# Side-chain swaps in a minibinder for bis(5'-nucleosyl)-tetraphosphatase

The target is bis(5'-nucleosyl)-tetraphosphatase (symmetrical) from Eggerthellaceae.

Target sequence: MAKKKKAQVTEPTREELSEFAYQPTGAEGFDEGKPFGSQSYKHMKGLLMQRVNPSRYVHSISVAKTARKLARVYGYDGHIARMAGLLHDWDKALLPAQLQQRISDFDLKVSPDVINGMPWVLHGPTAAAVLRRDFPCFGEEVFQAIERHTVGAPDMAPLDMIVFAADKIEPTHDVAEYKRLYKQIGTMSLEELFYAVLKEGMSYLVRAGKPISYDSVTVWNCYNGAKPQEQ

Starting binder: MSDDFPFDVGYDEDGRLDIIIKEQFKEKLKKGYQPLSSKDIEKLIEKAKKNKDLPDEVFDILEEIRKELKEYEEKQKKK

The predicted pose of the binder on its target:
Amino acid sequence: MAKKKKAQVTEPTREELSEFAYQPTGAEGFDEGKPFGSQSYKHMKGLLMQRVNPSRYVHSISVAKTARKLARVYGYDGHIARMAGLLHDWDKALLPAQLQQRISDFDLKVSPDVINGMPWVLHGPTAAAVLRRDFPCFGEEVFQAIERHTVGAPDMAPLDMIVFAADKIEPTHDVAEYKRLYKQIGTMSLEELFYAVLKEGMSYLVRAGKPISYDSVTVWNCYNGAKPQEQ
Amino acid sequence: MSDDFPFDVGYDEDGRLDIIIKEQFKEKLKKGYQPLSSKDIEKLIEKAKKNKDLPDEVFDILEEIRKELKEYEEKQKKK
């Protein structure tokens, strides 16, 4: 078991995680020499199983499998992609107040409209920060993809697009447009897939009457031909 | 068939897969955590197969989880 650093953020209690959880699995040791290999992946699955509820664990496995598939189709490292997909919801079990506390404790630069009005998207930035602290060997490419999976960014890298898309189109997600996109993997570019997923996500927020962060609007405009602001 | 099994699988309002506790068992299970065992997953898979609403990928993932839990459970018996 990895020893927690002197973090200012408390780990959630079992009651905060779920009314029930999977039976804990035994984890083999993490292999820092092969952080994306099978041994390390199995270790992280064991940790995640103790960290999130069963529904979230199933989702995380599905996203990992989907991210690996996207990476193989679009020419990126499938083992890196599956790890980023597996861990993208690392902080999903935290309550809004716990997420806000982590933003403060790690001094994370997140827009006030998100912190105060949409705390449910904070888990991307907080998960990235915690994983950077506890498993720095995964590298900034992975932490960036996890951080950006909730809202995206103007300058999405290929792994960012893979994780963003995988989170939505994975086969356990019962949404018609995402099911259609999953079946069409490989028939369009990664960028076209990312755009289609971004568009459906924005459309859902409008249809559901849910708040849209200023950062989400910026990303949407960037991918719809808005010129970069001069600074 | 008896409805003694407290867990079910379905979709939430956002279309996400959800493993839930049945309403009639919520009060009983709120008194303590009930970790899902490999046998619980096995029964959930059997129950869900009769529904036909779930894609094959869901069953593949549940079976993967069942095997992982069973492997862990067997290791604990050998301590």
């Amino acid at each position: 078991m990895a020893k927690k650093k002197k973090a200012q953020v408390t780990e959630p209690t079992r009651e905060e995680l779920s009314e029930f959880a999977y039976q804990p699995t035994g984890a083999e040791g993490f292999d820092e020499g092969k952080p994306f290999g099978s041994q390390s992946y199995k270790h992280m699955k064991g940790l995640l199983m103790q960290r999130v509820n069963p529904s979230r664990y199933v989702h995380s496995i599905s996203v990992a499998k989907t991210a690996r598939k996207l990476a193989r189709v679009y020419g990126y490292d499938g083992h890196i992609a599956r790890m980023a997909g597996l861990l993208h919801d690392w902080d999903k079990a935290l309550l809004p107040a716990q997420l806000q506390q982590r933003i403060s404790d790690f001094d994370l630069k997140v827009s006030p409209d998100v912190i105060n009005g949409m705390p449910w998207v904070l888990h991307g930035p907080t998960a990235a920060a915690v994983l950077r602290r506890d498993f720095p060997c995964f590298g900034e490419e992975v932490f960036q993809a996890i951080e950006r999976h909730t809202v995206g960014a103007p300058d999405m890298a290929p792994l960012d697009m893979i994780v963003f898309a995988a989170d939505k189109i994975e086969p356990t997600h019962d949404v018609a447009e995402y099911k259609r996109l999953y079946k069409q993997i490989g028939t369009m570019s990664l960028e076209e897939l990312f755009y289609a997923v971004l568009k459906e996500g924005m459309s859902y927020l409008v249809r559901a009457g849910k708040p849209i962060s200023y950062d989400s609007v910026t990303v949407w405009n960037c991918y719809n031909g808005a010129k970069p602001q001069e600074q | 068939m008896s409805d003694d099994f407290p867990f079910d699988v379905g979709y939430d309002e956002d279309g996400r897969l959800d493993i839930i506790i049945k309403e009639q068992f919520k009060e009983k299970l709120k008194k303590g955590y009930q970790p899902l065992s490999s046998k619980d997953i096995e029964k959930l898979i059997e129950k869900a197969k009769k529904n036909k609403d779930l894609p094959d990928e869901v069953f593949d993932i549940l079976e993967e989880i069942r095997k992982e839990l069973k492997e862990y459970e067997e290791k604990q018996k050998k301590k």

Every structure and effect on binding here is a computed prediction, not a measurement.

## Variant 1

The starting binder is the first template, meaning the best design so far. It receives tyrosine in place of Phe7, glutamate in place of Asp14 and glutamine in place of Glu71. Phe7 touches target Phe20, Asp14 bonds to target His173, Tyr204 and Lys210, and Glu71 pairs with target Lys42. Is this variant predicted to bind more strongly?

Prediction: No, it appears comparable, so the template stays. The pose shifts and only the backbone bond to His173 survives, suggesting the other contacts are dispensable.

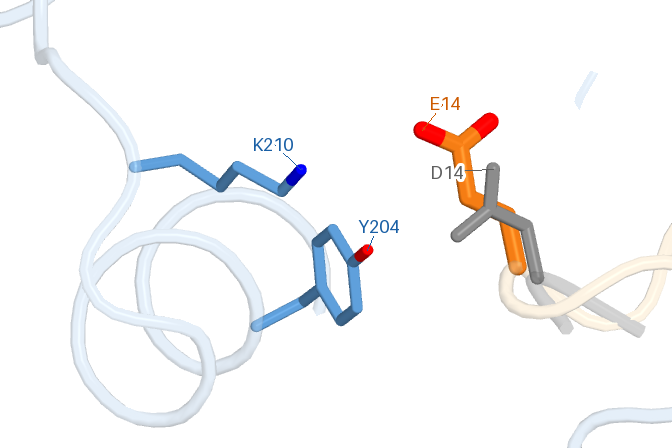
Glutamate in place of binder Asp14 near target Tyr204 and Lys210, with the old side chain gray, the new orange and target residues blue. Throughout, dashed lines are the polar contacts of just the one model drawn; the discussion ignores those that don't recur across predictions.

## Variant 2

Would methionine in place of Tyr11, isoleucine in place of Leu17 and lysine in place of Glu73 tighten or loosen the grip? The original residues meet target Asp174, Thr172 and, faintly, Gln23, respectively.

Prediction: Loosen it greatly. Ile17 makes a backbone bond to Thr172, but the side-chain contacts go and the pose shifts. The binder's strands may fit this target loop less snugly.

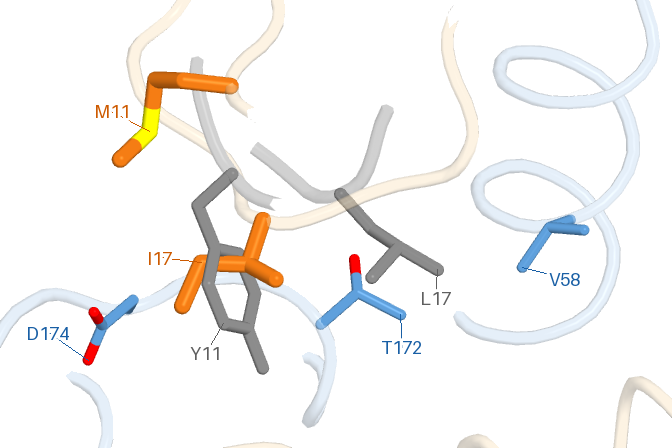
Isoleucine in place of binder Leu17 and methionine in place of Tyr11, with target Val58, Thr172 and Asp174.

## Variant 3

This variant has glycine in place of Gln34, valine in place of Ile61 and glutamate in place of Gln76. Gln34 grazes target Glu19 and Phe20, helical Ile61 rests against target Val58, Ile61, Ser62 and Lys65, and Gln76 is free. Should binding rise or fall?

Prediction: Neither, most likely, and the template stays. The smaller valine keeps the same partners. Glu76 bonds to target Thr25, perhaps offsetting backbone bonds lost by binder Leu36.

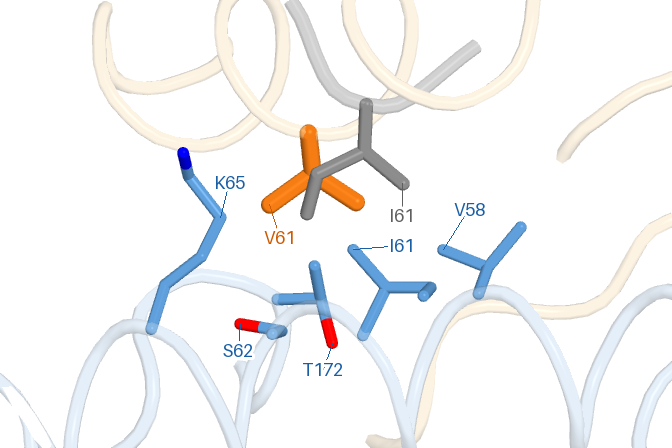
Valine in place of binder Ile61, with target Val58, Ile61, Ser62 and Lys65.

## Variant 4

Take isoleucine in place of Leu36, tryptophan in place of Leu62 and isoleucine in place of Leu69. Leu36 lies against target Phe20, Tyr22 and Pro54, Leu62 brushes target Val58, and Leu69 meets target Tyr22 and Gln23. Does this raise binding?

Prediction: It doesn't; it lowers it. Trp62 settles against Val58, but Ile36 keeps only Pro54 and Ile69 just grazes target Met49. Branching nearer the backbone may suit these spots poorly.

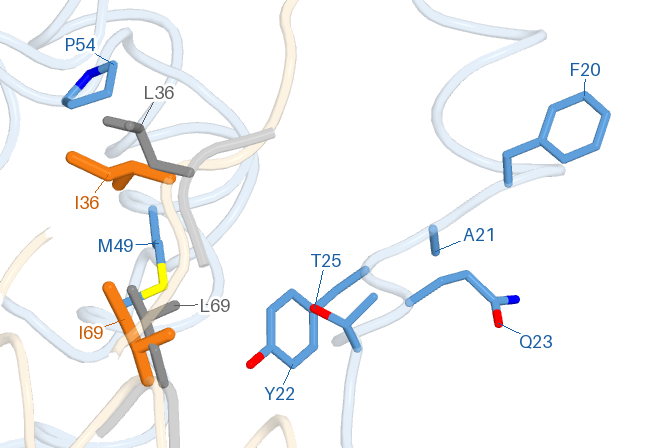
Isoleucine in place of binder Leu36 and Leu69, with target Phe20, Tyr22, Met49 and Pro54.

## Variant 5

Here the swaps are tyrosine in place of Leu36, tyrosine in place of Glu64 and valine in place of Ile65. Leu36 occupies the patch around target Pro54, Glu64 pairs with target Lys45 and Lys65, and Ile65 touches target Tyr22 and Tyr57. Is stronger binding predicted?

Prediction: No, it appears far weaker, with no reliable pose. Crowding at 36 or losing the charge at 64 could be responsible.

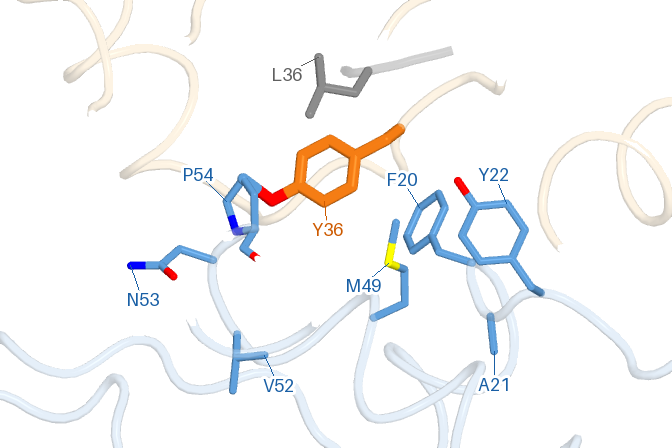
Tyrosine in place of binder Leu36, with target Phe20, Tyr22 and Pro54.

## Variant 6

Would tryptophan in place of Leu36, Glu57 and Tyr72 tighten or loosen the grip? Leu36 contacts target Phe20, Tyr22 and Pro54, Glu57 meets target Pro171, and Tyr72 lies along target Gln23 to Gly26.

Prediction: Loosen it sharply. No dependable complex emerges, perhaps because three bulky rings cannot all fit.

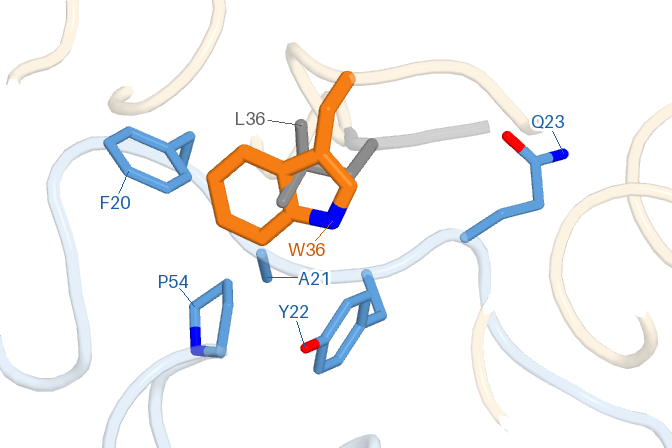
Tryptophan in place of binder Leu36, overlaid on the earlier pose, with target Phe20, Tyr22 and Pro54.

## Variant 7

Consider leucine in place of Ile19, threonine in place of Ile41 and aspartate in place of Glu57. Ile19, on a strand, touches target Phe20 and Pro54 and bonds through its backbone to Ser55. Ile41 meets target Tyr22, and Glu57 target Pro171. Would binding rise or fall?

Prediction: Fall, most likely. Asp57 adds a hydrogen bond to target Tyr182, but the pose shifts and the swapped residues leave Phe20 and Tyr22, possibly costing hydrophobic contact.

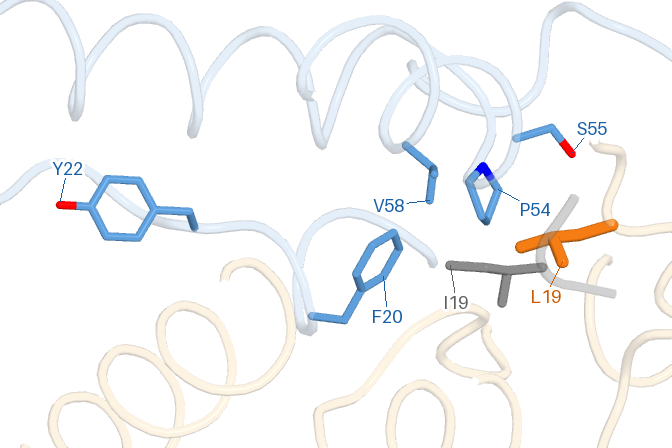
Leucine in place of binder Ile19, with target Phe20, Pro54 and Ser55.

## Variant 8

Next come valine in place of Ile19, valine in place of Pro35 and leucine in place of Glu64. The originals respectively bond to target Ser55, touch Gln23, and pair with Lys45 and Lys65. Does binding increase?

Prediction: It doesn't; it drops steeply. In a shifted pose, Val35 loses contact and binder residues 18 and 19 lose their hydrogen bonds to Ser55. Leucine cannot form Glu64's salt bridges, which probably contributes.

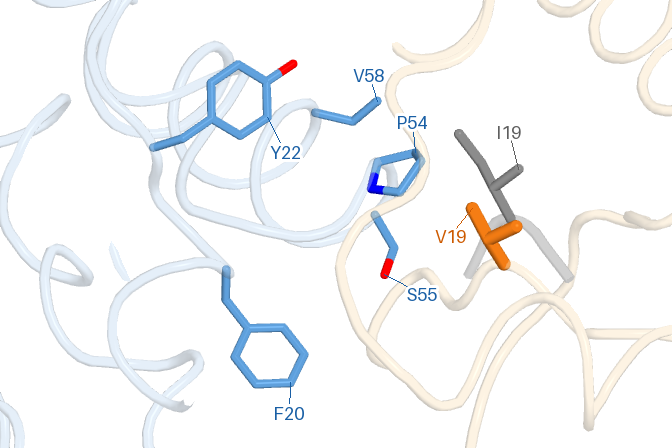
Valine in place of binder Ile19, with target Phe20, Pro54 and Ser55.

## Variant 9

Is stronger binding predicted with aspartate in place of Tyr33, asparagine in place of Val58 and methionine in place of Leu62? Tyr33 touches target Arg14, binder Val58 meets target Thr172, and Leu62 skims target Val58.

Prediction: No, it appears much weaker, and its placement is uncertain. Polar groups replacing two packing side chains may disturb the interface or the fold.

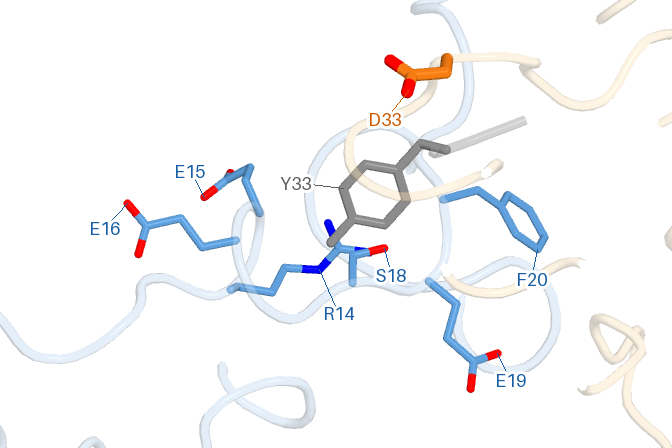
Aspartate in place of binder Tyr33, with target Arg14, Glu15, Glu16 and Glu19.

## Variant 10

This variant carries valine in place of Ile61, aspartate in place of Glu68 and glutamate in place of Gln76. Binder Ile61 sits against the target helix around Ser62, Glu68 pairs with target Lys45, and Gln76 is free. Would the grip tighten or loosen?

Prediction: Tighten, making this the new template. Val61 and Asp68 keep their partners, Glu76 stays free, and binder Leu17 gains a backbone bond to target Thr172. Variant 3 shares two swaps, so the shorter acid at 68 may help, though that variant also changes Gln34.

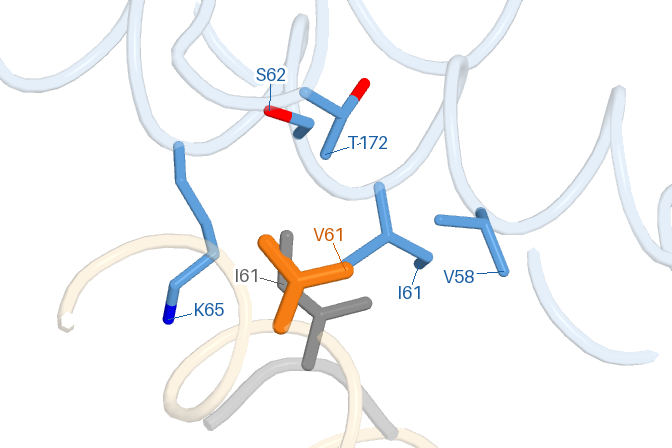
Valine in place of binder Ile61, with target Val58, Ile61, Ser62 and Lys65.

## Variant 11

The new template receives alanine in place of Pro35, lysine in place of Leu62 and isoleucine in place of Glu71. Pro35 grazes target Ala21 and Gln23, Leu62 brushes target Val58, and Glu71 pairs with target Lys42. Should binding rise or fall?

Prediction: Fall a long way, with no trustworthy pose. Variant 1 tolerates losing the Lys42 pairing, so a looser loop or a charge beside hydrophobic Val58 seems likelier to blame.

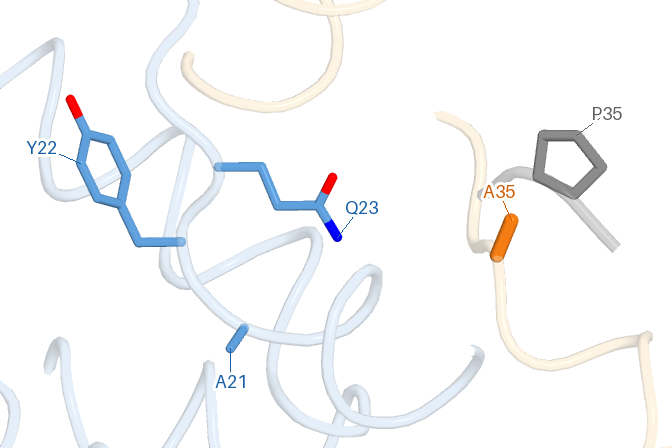
Alanine in place of binder Pro35, with target Ala21, Tyr22 and Gln23.

## Variant 12

Do phenylalanine in place of Tyr11, glycine in place of Gln34 and tyrosine in place of Asn51 raise binding? Tyr11 rests on target Asp174, while the two loop residues have no steady partner.

Prediction: They do, and this becomes the template. Phe11 keeps a ring against Asp174, the loop positions remain free, and binder Leu62 now packs against target Val58. These contacts do not clearly explain the gain.

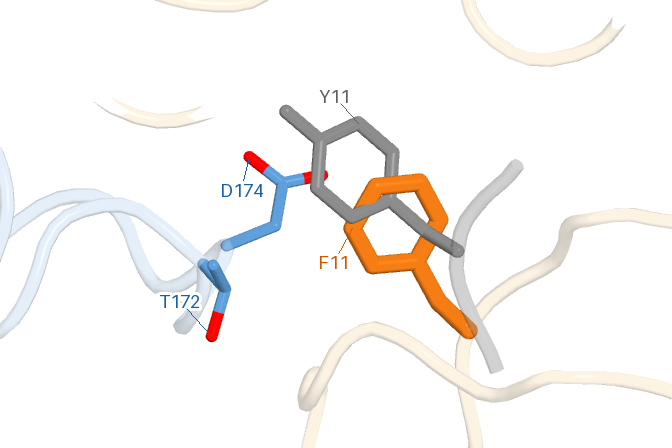
Phenylalanine in place of binder Tyr11, with target Thr172 and Asp174.

## Variant 13

Now take histidine in place of Gly15, threonine in place of Gly32 and glutamate in place of Tyr72. Gly15 pairs backbone to backbone with target Asp174, Gly32 is free, and Tyr72 touches target Tyr22 and Pro24. Is stronger binding predicted?

Prediction: No, it appears far weaker, without a credible pose. The glycines may allow backbone angles other residues resist, and glutamate lacks tyrosine's flat packing surface.

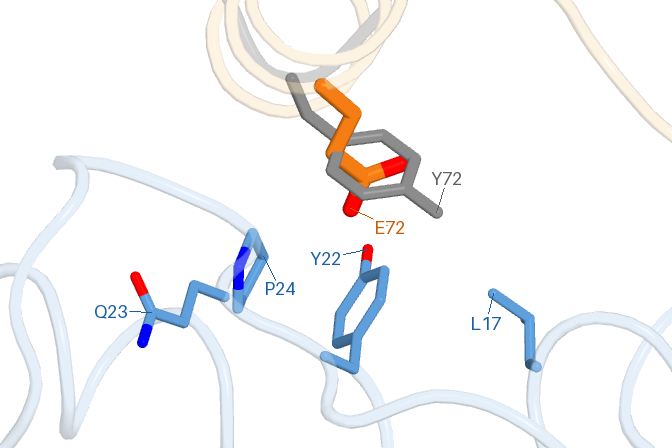
Glutamate in place of binder Tyr72, overlaid on the earlier pose, with target Tyr22, Gln23 and Pro24.

## Variant 14

Would threonine in place of Pro35, leucine in place of Glu64 and asparagine in place of Tyr72 tighten or loosen the grip? Pro35 is now free, Glu64 bridges target Lys45 and Lys65, and Tyr72 meets target Tyr22 and Pro24.

Prediction: Loosen it greatly. The pose shifts and none of the new residues holds a contact. The helix has plausibly lost two anchors.

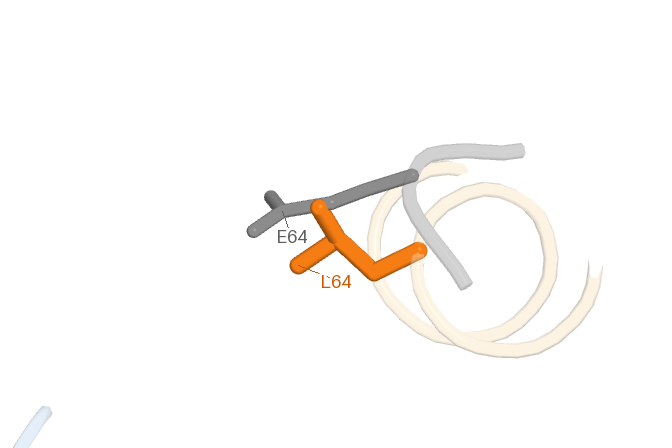
Leucine in place of binder Glu64, with the old binder overlaid on the new pose and no target residue near enough to draw.

## Variant 15

The swaps are asparagine in place of Gly34, methionine in place of Ile65 and glutamine in place of Asp68. Gly34 is free, Ile65 contacts target Tyr57, Val58 and Ile61, and Asp68 pairs with target Lys45. Would binding rise or fall?

Prediction: Fall sharply, most likely. The pose shifts, with Met65 meeting target Met49, Pro54 and Tyr57, and Gln68 touching Met49. This packing apparently cannot replace the salt bridge and isoleucine's fit.

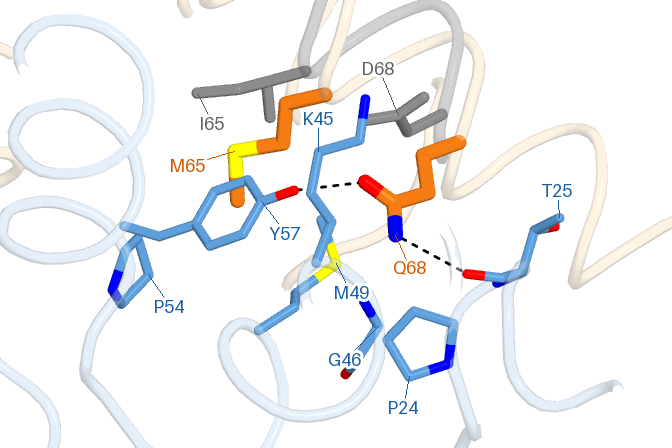
Methionine in place of binder Ile65 and glutamine in place of Asp68, with target Lys45, Met49, Pro54 and Tyr57.

## Variant 16

Consider aspartate in place of Arg16, glutamate in place of Asp18 and arginine in place of Tyr72. Arg16 pairs with target Asp167 and Glu170 and touches His59 and His173. Asp18 bonds to target Ser55, and Tyr72 meets target Tyr22 and Pro24. Does binding increase?

Prediction: It doesn't; it falls heavily. In a shifted pose, Asp16 bonds only to His173, Glu18 loses its hydrogen bond, and Arg72 bonds to target Gln23's backbone. The two target acids probably favor a positive partner.

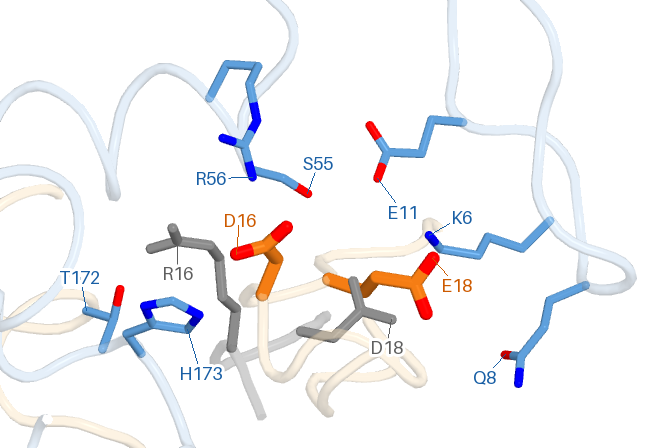
Aspartate in place of binder Arg16 and glutamate in place of Asp18, with target Ser55, Arg56 and His173.

## Variant 17

Is stronger binding predicted with alanine in place of Glu13, leucine in place of Arg16 and aspartate in place of Glu64? Glu13 is free, Arg16 pairs with target Asp167 and Glu170, and Glu64 with target Lys45 and Lys65.

Prediction: No, it appears much weaker, in a different pose. Leu16 merely grazes target Asp174, and Asp64 reaches only Lys65. Lost charge at 16 and shorter reach at 64 may both matter.

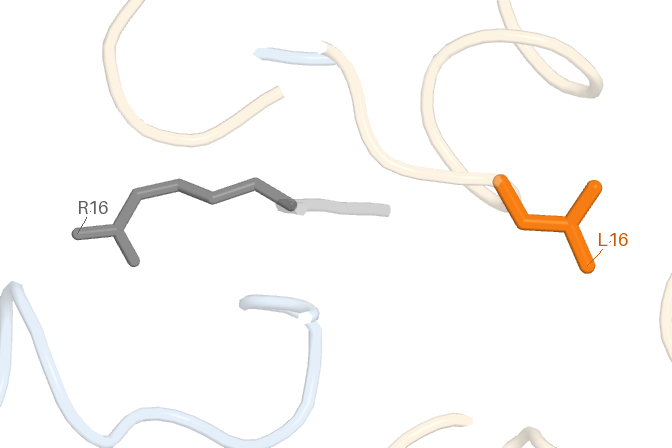
Leucine in place of binder Arg16, with the old binder overlaid on the new pose and no target residue near enough to draw.

## What this target wants from a binder

Variant 12 is the best design, with a confidently modelled interface and far stronger predicted binding than the start. It carries Phe11, Gly34, Tyr51, Val61, Asp68 and Glu76.

Final binder: MSDDFPFDVGFDEDGRLDIIIKEQFKEKLKKGYGPLSSKDIEKLIEKAKKYKDLPDEVFDVLEEIRKDLKEYEEKEKKK

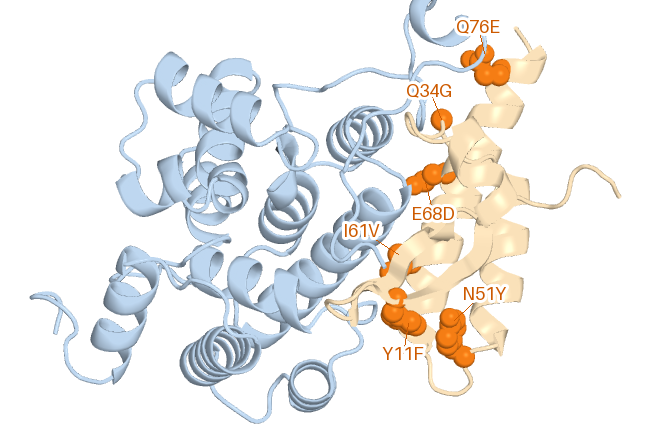
The final complex, with the target pale blue, the binder pale orange and side chains differing from the start as orange spheres.

Because swaps come in groups, individual preferences remain inferences. On the binder's strands, the predictions favor an aromatic ring at 11, Gly15 and Leu17 along target Thr172 to Asp174, a positive Arg16 facing target Asp167 and Glu170, and Asp18 and Ile19 at target Ser55 and Pro54.

On the helix, they favor compact hydrophobic Val61 and Ile65 against target Tyr57 to Lys65, acidic Glu64 and Asp68 facing the target's lysines, and Tyr72 against target Tyr22 and Pro24. In the loop, they favor keeping Pro35 and Leu36.

The changes to avoid are large rings at 36, polar replacements for packing residues, and removing the charge at 16, 64 or 68. All appear only in variants predicted to bind far more weakly.